Interviewer: The target is a YchJ-like middle NTF2-like domain-containing protein from Alphaproteobacteria. Its sequence is: MSASCPCQSGKDFAACCQPFLESRALPETAEQLMRSRYSAYATKQLEYLKDTLWPRYQKSFSAVDTAAYLEQTQWVGLEILSTEKGLASDAIGSVLFCAKYIAQGKFGEQRELSLFKKRKGRWYYVEPLQEGSRL

The starting design is an 84-residue minibinder: MSEEEREEELVRRLREFLERRRGGSRREVSRALKELLEEIARESTSARLFIQILPVWQEYGPSADIEYLLHVFGKYRRERRRRQ

The predicted pose of the binder on its target:
């Protein structure tokens, strides 16, 4: 019996993000990576969040601060609004999404155009882009 | 000034900065905000301070840039360790 994926793709967790979070498979597209990172926030997978940051930024990853953020934030929805590139054959991609959360008893929303890059066969989250940016 | 009092002042400075800029419909992390965050992180990267900053950021800060806040604290904490 499978639970629905936190990323709200409409698939079961086991058929969507869970293999990525458990390191049994690698995301093939920027969108798959983005969804898996959302699921990692929702299920508090700190090492996955660190390991999927662009390599230069992994050195500054703070487990303590990230854990505090995860403990203070309950993720309650995700919508993918658009993508540009980020297909299996690409090396760069962007994803515009809206993630909904509850923090301090209040509803919040994170809308972000996120940059992803592939290096040595692996997709990584790089940084937010100014909305409206084109690849 | 005690460490707690210093941290309370840092939170107040960030809140005032962010509240004054709340009227924008969409926000990026500006140069001025980046400078303020780096000043704050230079003064303290304690877990207690981060826990106090986080709700301020979620209420008033740029919605797109929680990763930048995490990055700045991680960077300065790492730099403190290297200087020891």
């Amino acid at each position: 019996m499978s639970a629905s994926c936190p990323c709200q793709s409409g698939k079961d967790f086991a058929a969507c993000c869970q293999p990525f979070l458990e390191s049994r498979a690698l995301p093939e597209t920027a969108e798959q990576l983005m969804r898996s990172r959302y699921s990692a926030y929702a299920t508090k997978q700190l090492e996955y969040l660190k390991d999927t940051l662009w390599p230069r930024y992994q050195k500054s990853f703070s487990a303590v601060d990230t854990a505090a953020y995860l403990e203070q934030t309950q993720w309650v929805g995700l919508e993918i609004l658009s993508t540009e590139k980020g297909l299996a054959s690409d090396a760069i991609g962007s994803v515009l999404f809206c993630a909904k959360y509850i923090a301090q008893g209040k509803f919040g929303e994170q809308r972000e155009l996120s940059l992803f890059k592939k290096r040595k066969g692996r997709w990584y989250y790089v940084e937010p882009l100014q909305e409206g940016s084109r690849l | 000034m005690s460490e707690e009092e210093r941290e309370e002042e840092l939170v107040r400075r960030l809140r005032e900065f962010l509240e004054r800029r709340r009227g924008g419909s969409r926000r990026e992390v500006s140069r001025a905000l980046k400078e303020l965050l780096e000043e704050i992180a230079r003064e303290s990267t304690s877990a207690r301070l981060f826990i106090q900053i986080l709700p301020v950021w979620q209420e008033y800060g740029p919605s797109a840039d929680i990763e930048y806040l995490l990055h700045v604290f991680g960077k300065y904490r790492r730099e403190r360790r290297r200087r020891q």

Where does it sit?

Designer: Mainly, its third and fourth helices lie across target helices and strands that mix tyrosines with polar and charged residues. All structures and outcomes here are computed predictions, so real binding may differ.

Interviewer: Binder E59, in helix 3, forms a salt bridge with target K106. What does E59R do?

Designer: It ranks far worse than the starting design, our incumbent, and has no reliable pose. Reversing the charge probably turns attraction to the lysine into repulsion.

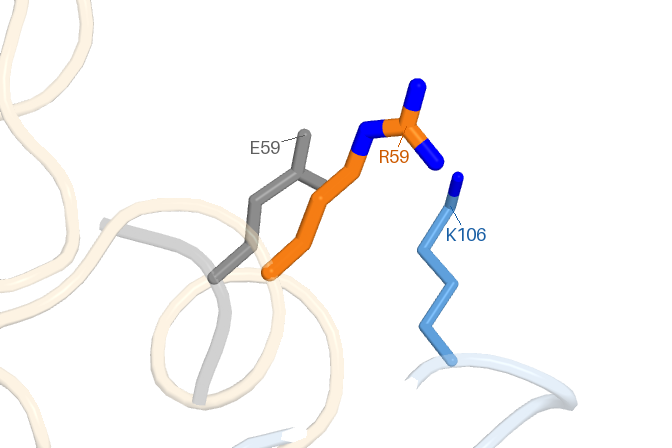
E59R near target K106, with the old side chain gray, the new one orange and target residues blue. Only one of the repeated predictions is pictured each time, with dashes for its possible hydrogen bonds; a bond that most other predictions lack is treated as absent in the text.

Interviewer: In helix 4, binder L70 rests against target D65. What about L70G?

Designer: Computed binding goes down sharply, and the binder's placement becomes uncertain. Glycine removes the packing side chain and may also loosen the helix.

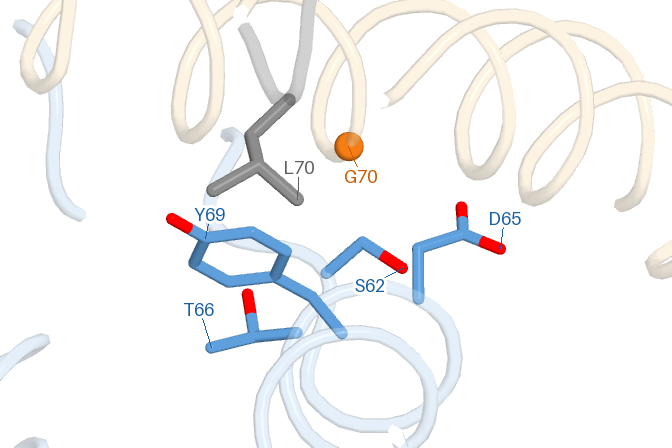
L70G with target S62, D65, T66 and Y69.

Interviewer: Binder E28, in helix 2, touches target Q130, while L54, in helix 3, lies against target Y69 and Q72. How does E28D+L54R fare?

Designer: It ranks far worse, with no dependable pose. Arginine may suit the leucine's packing site poorly, but the shorter acid could also contribute.

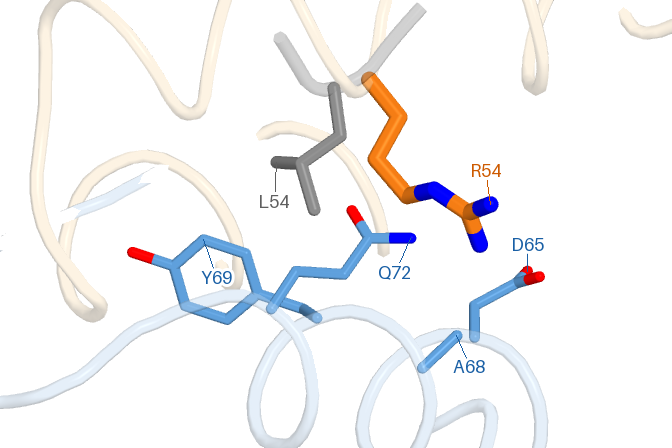
L54R with target D65, A68, Y69 and Q72.

Interviewer: E28V+I51L changes that same neighbor of target Q130, plus a helix 3 residue grazing target A68 and Q72. What happens?

Designer: The pair is expected to reduce affinity greatly. No convincing complex emerges, so contacts cannot tell us which mutation matters.

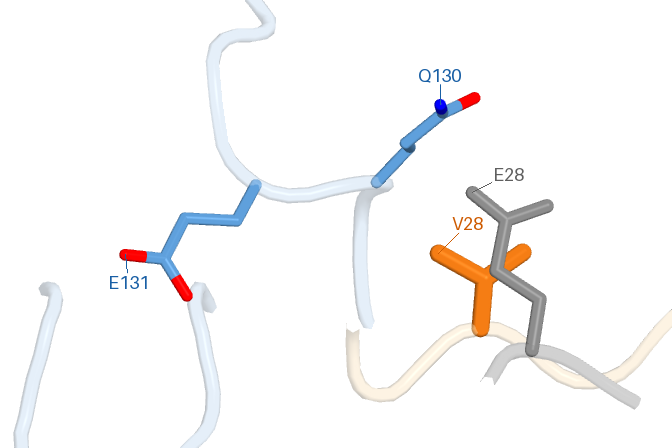
E28V with target Q130 and E131.

Interviewer: And I51Y+E59K, changing that grazing residue and the partner of target K106?

Designer: Computed binding goes far down, leaving the pose unresolved. Charge reversal is a plausible cause, as with E59R, though tyrosine's bulk may add trouble.

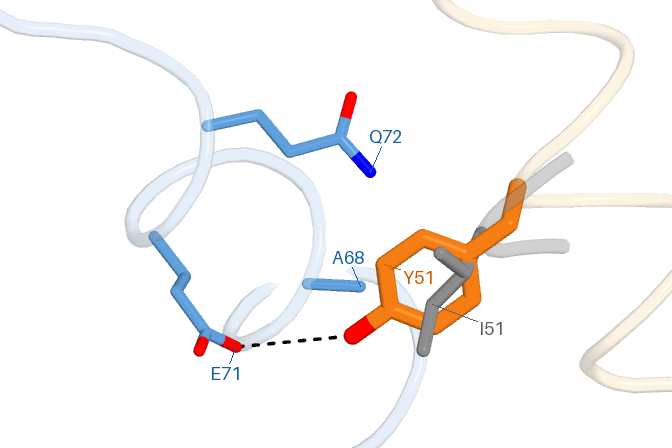
I51Y with target A68, E71 and Q72.

Interviewer: Binder F50, in helix 3, sits against target D65 and A68. What does F50Y do?

Designer: It ranks far worse and cannot be placed reliably. Tyrosine adds only a hydroxyl, which may lack room or a hydrogen-bond partner here.

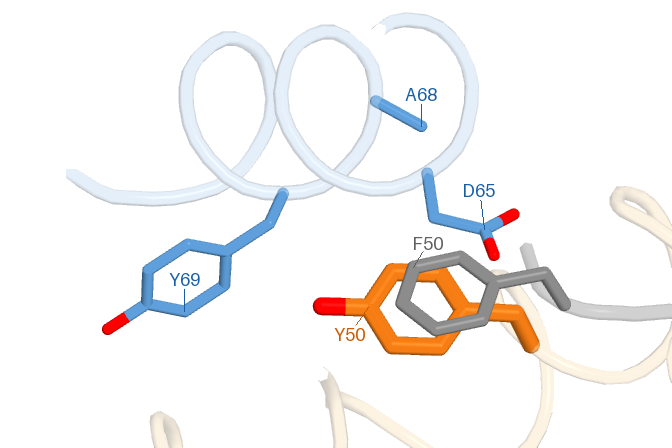
F50Y with target D65, A68 and Y69.

Interviewer: What if E59Y replaces the acid facing target K106 with an aromatic ring?

Designer: That is expected to reduce affinity substantially, and the pose is uncertain. Tyrosine is neutral, which suggests that losing the salt bridge is costly even without repulsion.

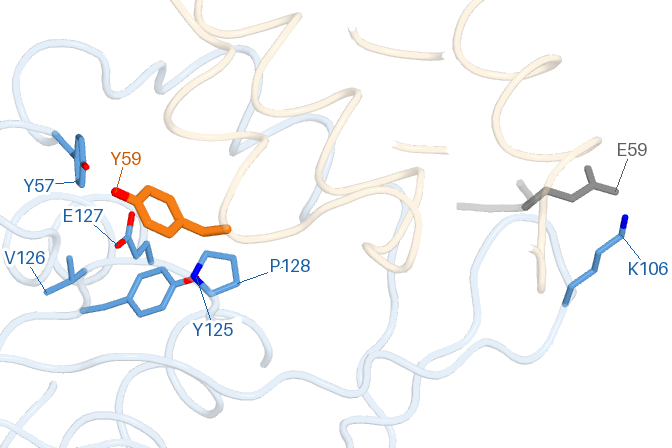
E59Y laid onto the incumbent's pose, with target residues including Y57, K106 and Y125.

Interviewer: L70K puts a positive charge where leucine meets target D65. What follows?

Designer: Computed binding goes down steeply, with no trustworthy pose to show a new salt bridge. Taken with L70G, this suggests the position needs nonpolar bulk despite the nearby acid.

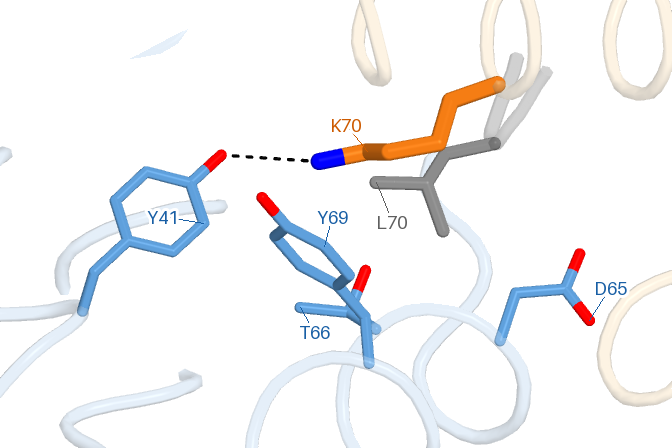
L70K with target Y41, D65, T66 and Y69.

Interviewer: Binder L10, in helix 1, has no consistent target contact, while Q58, in helix 3, hydrogen-bonds to target T73. How about L10R+Q58R?

Designer: It ranks worse, without a clear placement. One arginine might disturb the binder's fold and the other its polar contacts, but this trial cannot separate them.

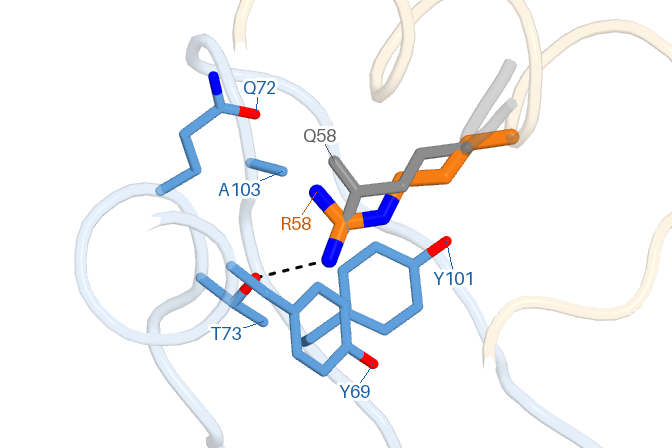
Q58R with target Y69, Q72, T73, Y101 and A103.

Interviewer: F50Q swaps the ring against target D65 and A68 for an amide. The result?

Designer: Computed binding goes down a long way, and the arrangement is uncertain. Alongside F50Y, that points to a preference for a wholly nonpolar ring.

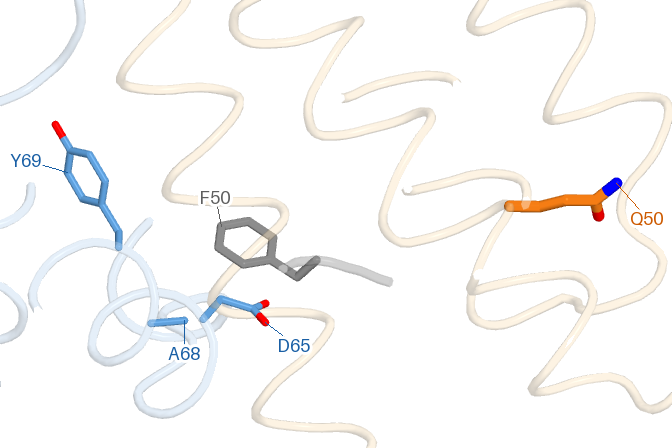
F50Q laid onto the incumbent's pose, with target D65, A68 and Y69.

Interviewer: Binder R77, in helix 4, hydrogen-bonds to target S62 and forms a salt bridge with target D65. What about Q58V+R77L, which also changes the partner of target T73?

Designer: The pair ranks far worse and yields no credible pose. Neither new side chain can make those polar interactions, a likely cost, though each mutation's share is unknown.

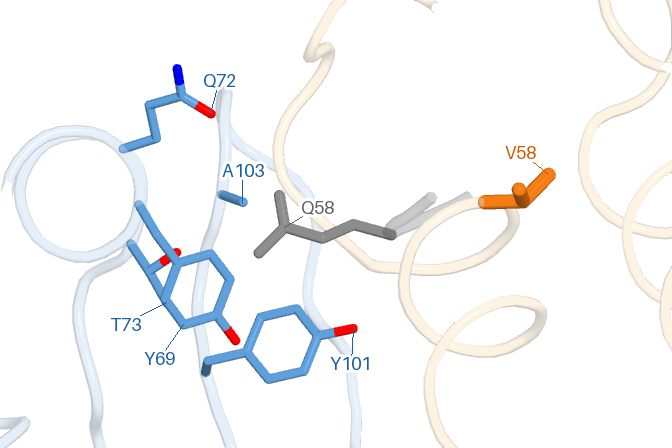
Q58V with target Y69, Q72, T73, Y101 and A103.

Interviewer: Binder P55, in helix 3, only brushes target Q72 and Q104. What does P55D change?

Designer: It ranks about the same, so the starting design remains the incumbent. Aspartate hydrogen-bonds to both glutamines, but binder R77 loses its bond to target S62. The gains and the loss may cancel.

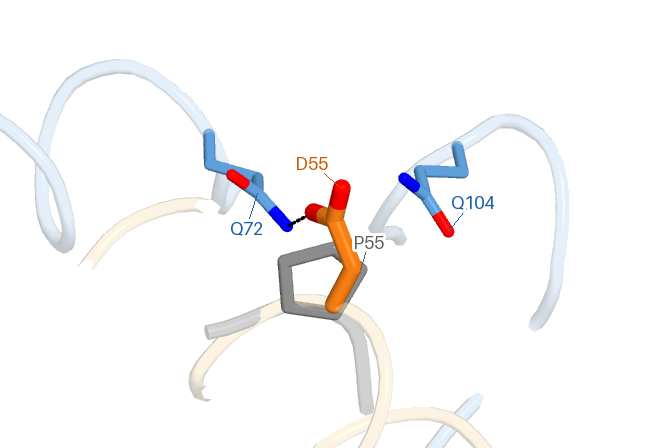
P55D with target Q72 and Q104.

Interviewer: Binder E67, in helix 4, meets the target through a salt bridge to R37, a hydrogen bond to Y41 and packing against Y125. What about E67Q?

Designer: It ranks better and becomes the incumbent. Glutamine gives up the bridge but keeps both tyrosine contacts. Binder S63 now meets target Q110, and the close approach of like charges between binder R78 and target K59 disappears. A neutral amide may be easier to bury here than an acid.

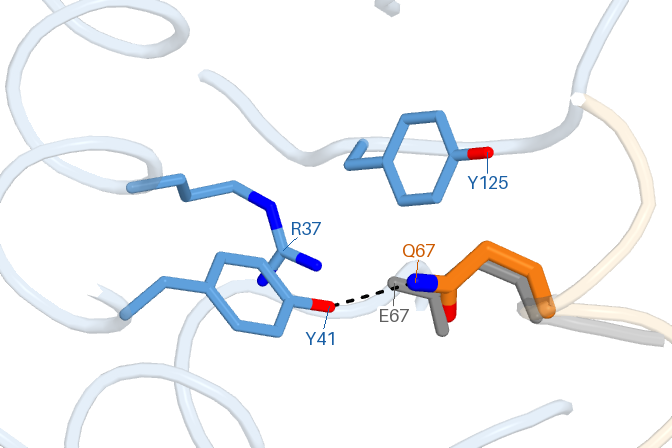
E67Q with target R37, Y41 and Y125.

Interviewer: Binder A64, in helix 4, skims target R111, E112 and P128. How does A64L+Q67M fare, also replacing the amide that meets target Y41 and Y125?

Designer: It is expected to reduce affinity sharply. Methionine still touches target Y125 but loses the hydrogen bond, and leucine finds no lasting contact. Binder S63 leaves target Q110, while binder D65 meets target P128 and nears the like-charged target E112. The lost bond and the repulsion may both count, but neither mutation is isolated.

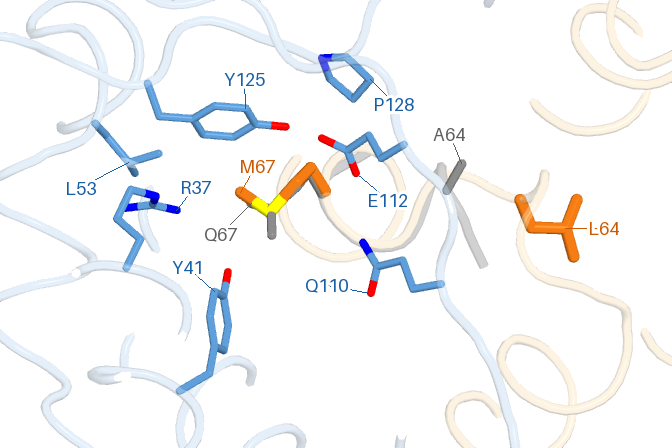
A64L+Q67M with target residues including Y41, E112, Y125 and P128.

Interviewer: And A64Q alone, at that lightly touching alanine?

Designer: Computed binding goes up, so it joins E67Q in the incumbent. Glutamine lies against target E112, binder L70 gains packing with target Y69, and binder F73 regains it with target D65. The longer polar side chain seems to help seat helix 4.

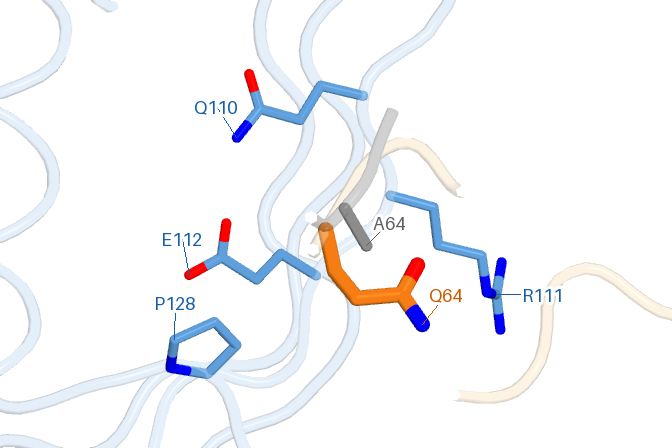
A64Q with target Q110, R111, E112 and P128.

Interviewer: Q64N shortens that side chain against target E112 by one carbon. What happens?

Designer: It ranks worse than the incumbent. Asparagine still reaches target E112, but binder F73 loses its packing with target D65. Glutamine's length may position the helix more favorably.

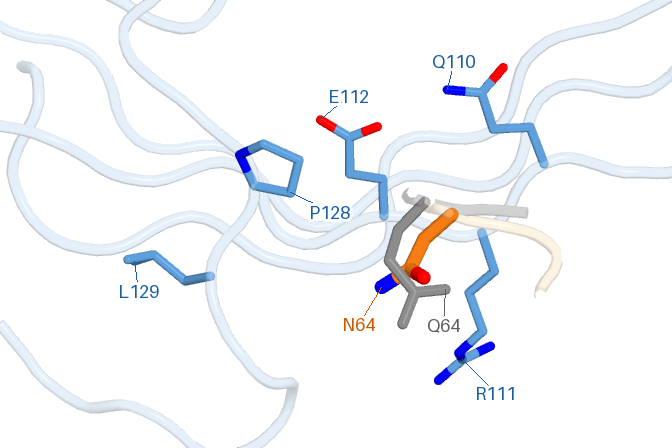
Q64N with target residues including R111, E112 and P128.

Interviewer: Binder H71, in helix 4, makes glancing contact with target Y57 and S60. What does H71L do?

Designer: Computed binding goes down. Leucine packs against both, but binder Q67 loses contact with target P128, as does binder F73 with target D65. A closer local fit apparently costs packing elsewhere along the helix.

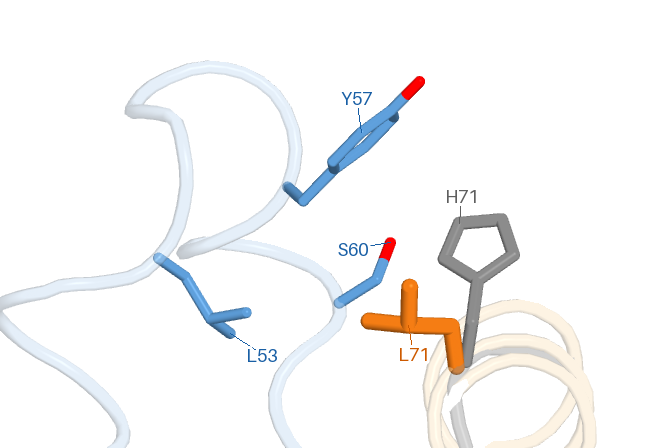
H71L with target L53, Y57 and S60.

Interviewer: Binder S30, in helix 2, has no persistent target contact, and I51 grazes target A68 and Q72. How about S30R+I51V?

Designer: The pair is expected to enhance affinity, and both mutations enter the incumbent. Arginine just reaches target Q130, while valine keeps isoleucine's light contacts. These small differences don't explain the gain, and neither mutation can take sole credit.

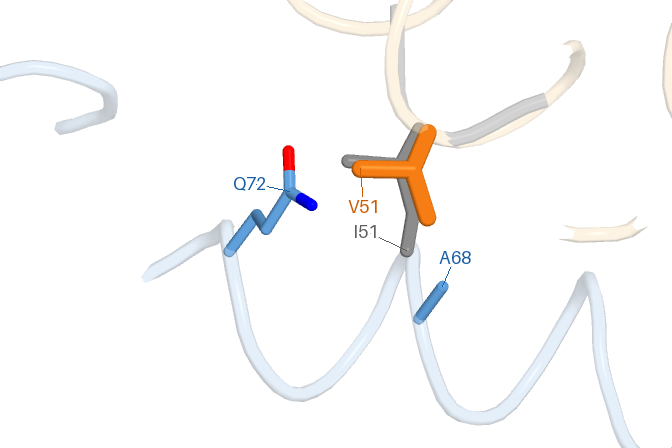
I51V with target A68 and Q72.

Interviewer: Binder Q58 now hydrogen-bonds to target T73 and Q104 and rests against target Y101. What does Q58R do alone?

Designer: It ranks worse, so glutamine stays. Arginine bonds to target Q72 and T73 and lies against target A103, but binder E59 loses its bridge to target K106. That loss probably matters, given the other trials involving the bridge.

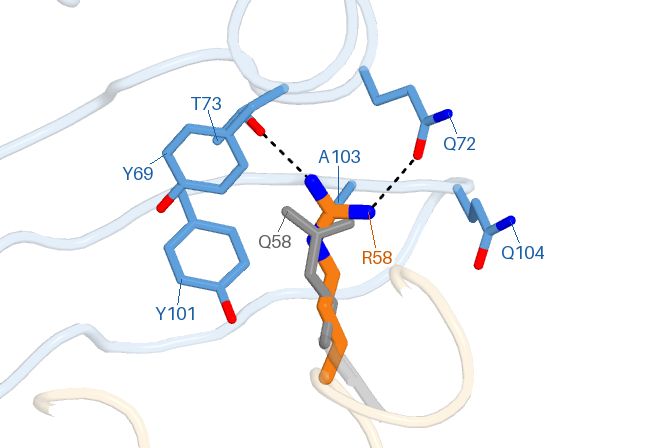
Q58R with target residues including Q72, T73, Y101, A103 and Q104.

Interviewer: Which design is best overall?

Designer: The one carrying S30R+I51V+A64Q+E67Q, which ranks far better than the start and has a confidently predicted interface: MSEEEREEELVRRLREFLERRRGGSRREVRRALKELLEEIARESTSARLFVQILPVWQEYGPSQDIQYLLHVFGKYRRERRRRQ

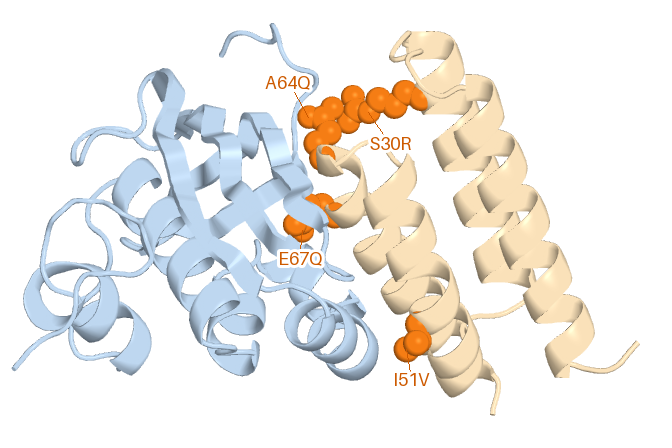
The final complex, with the target pale blue, the binder pale orange and side chains that differ from the start as orange spheres.

Interviewer: What does this target want from a binder?

Designer: The predictions favor nonpolar side chains from helices 3 and 4 against the target helix bearing D65, A68 and Y69. Binder F50, L54, I66, L70 and F73 supply them, with the clearest evidence for phenylalanine at 50 and leucine at 70.

Around that patch, they favor binder glutamines: Q58 bonding to target T73 and Q104, Q64 reaching target E112, and Q67 bonding to target Y41. Salt bridges link binder E59 to target K106 and binder R77 to target D65, although R77 is never changed alone. Binder R30 and V51 are supported only as a pair.

On the binder, the predictions argue against removing the acid at 59, adding polarity at 50, putting glycine or lysine at 70, shortening Q64, or using arginine at 58 or leucine at 71. They favor new contacts that leave the rest of the interface in place.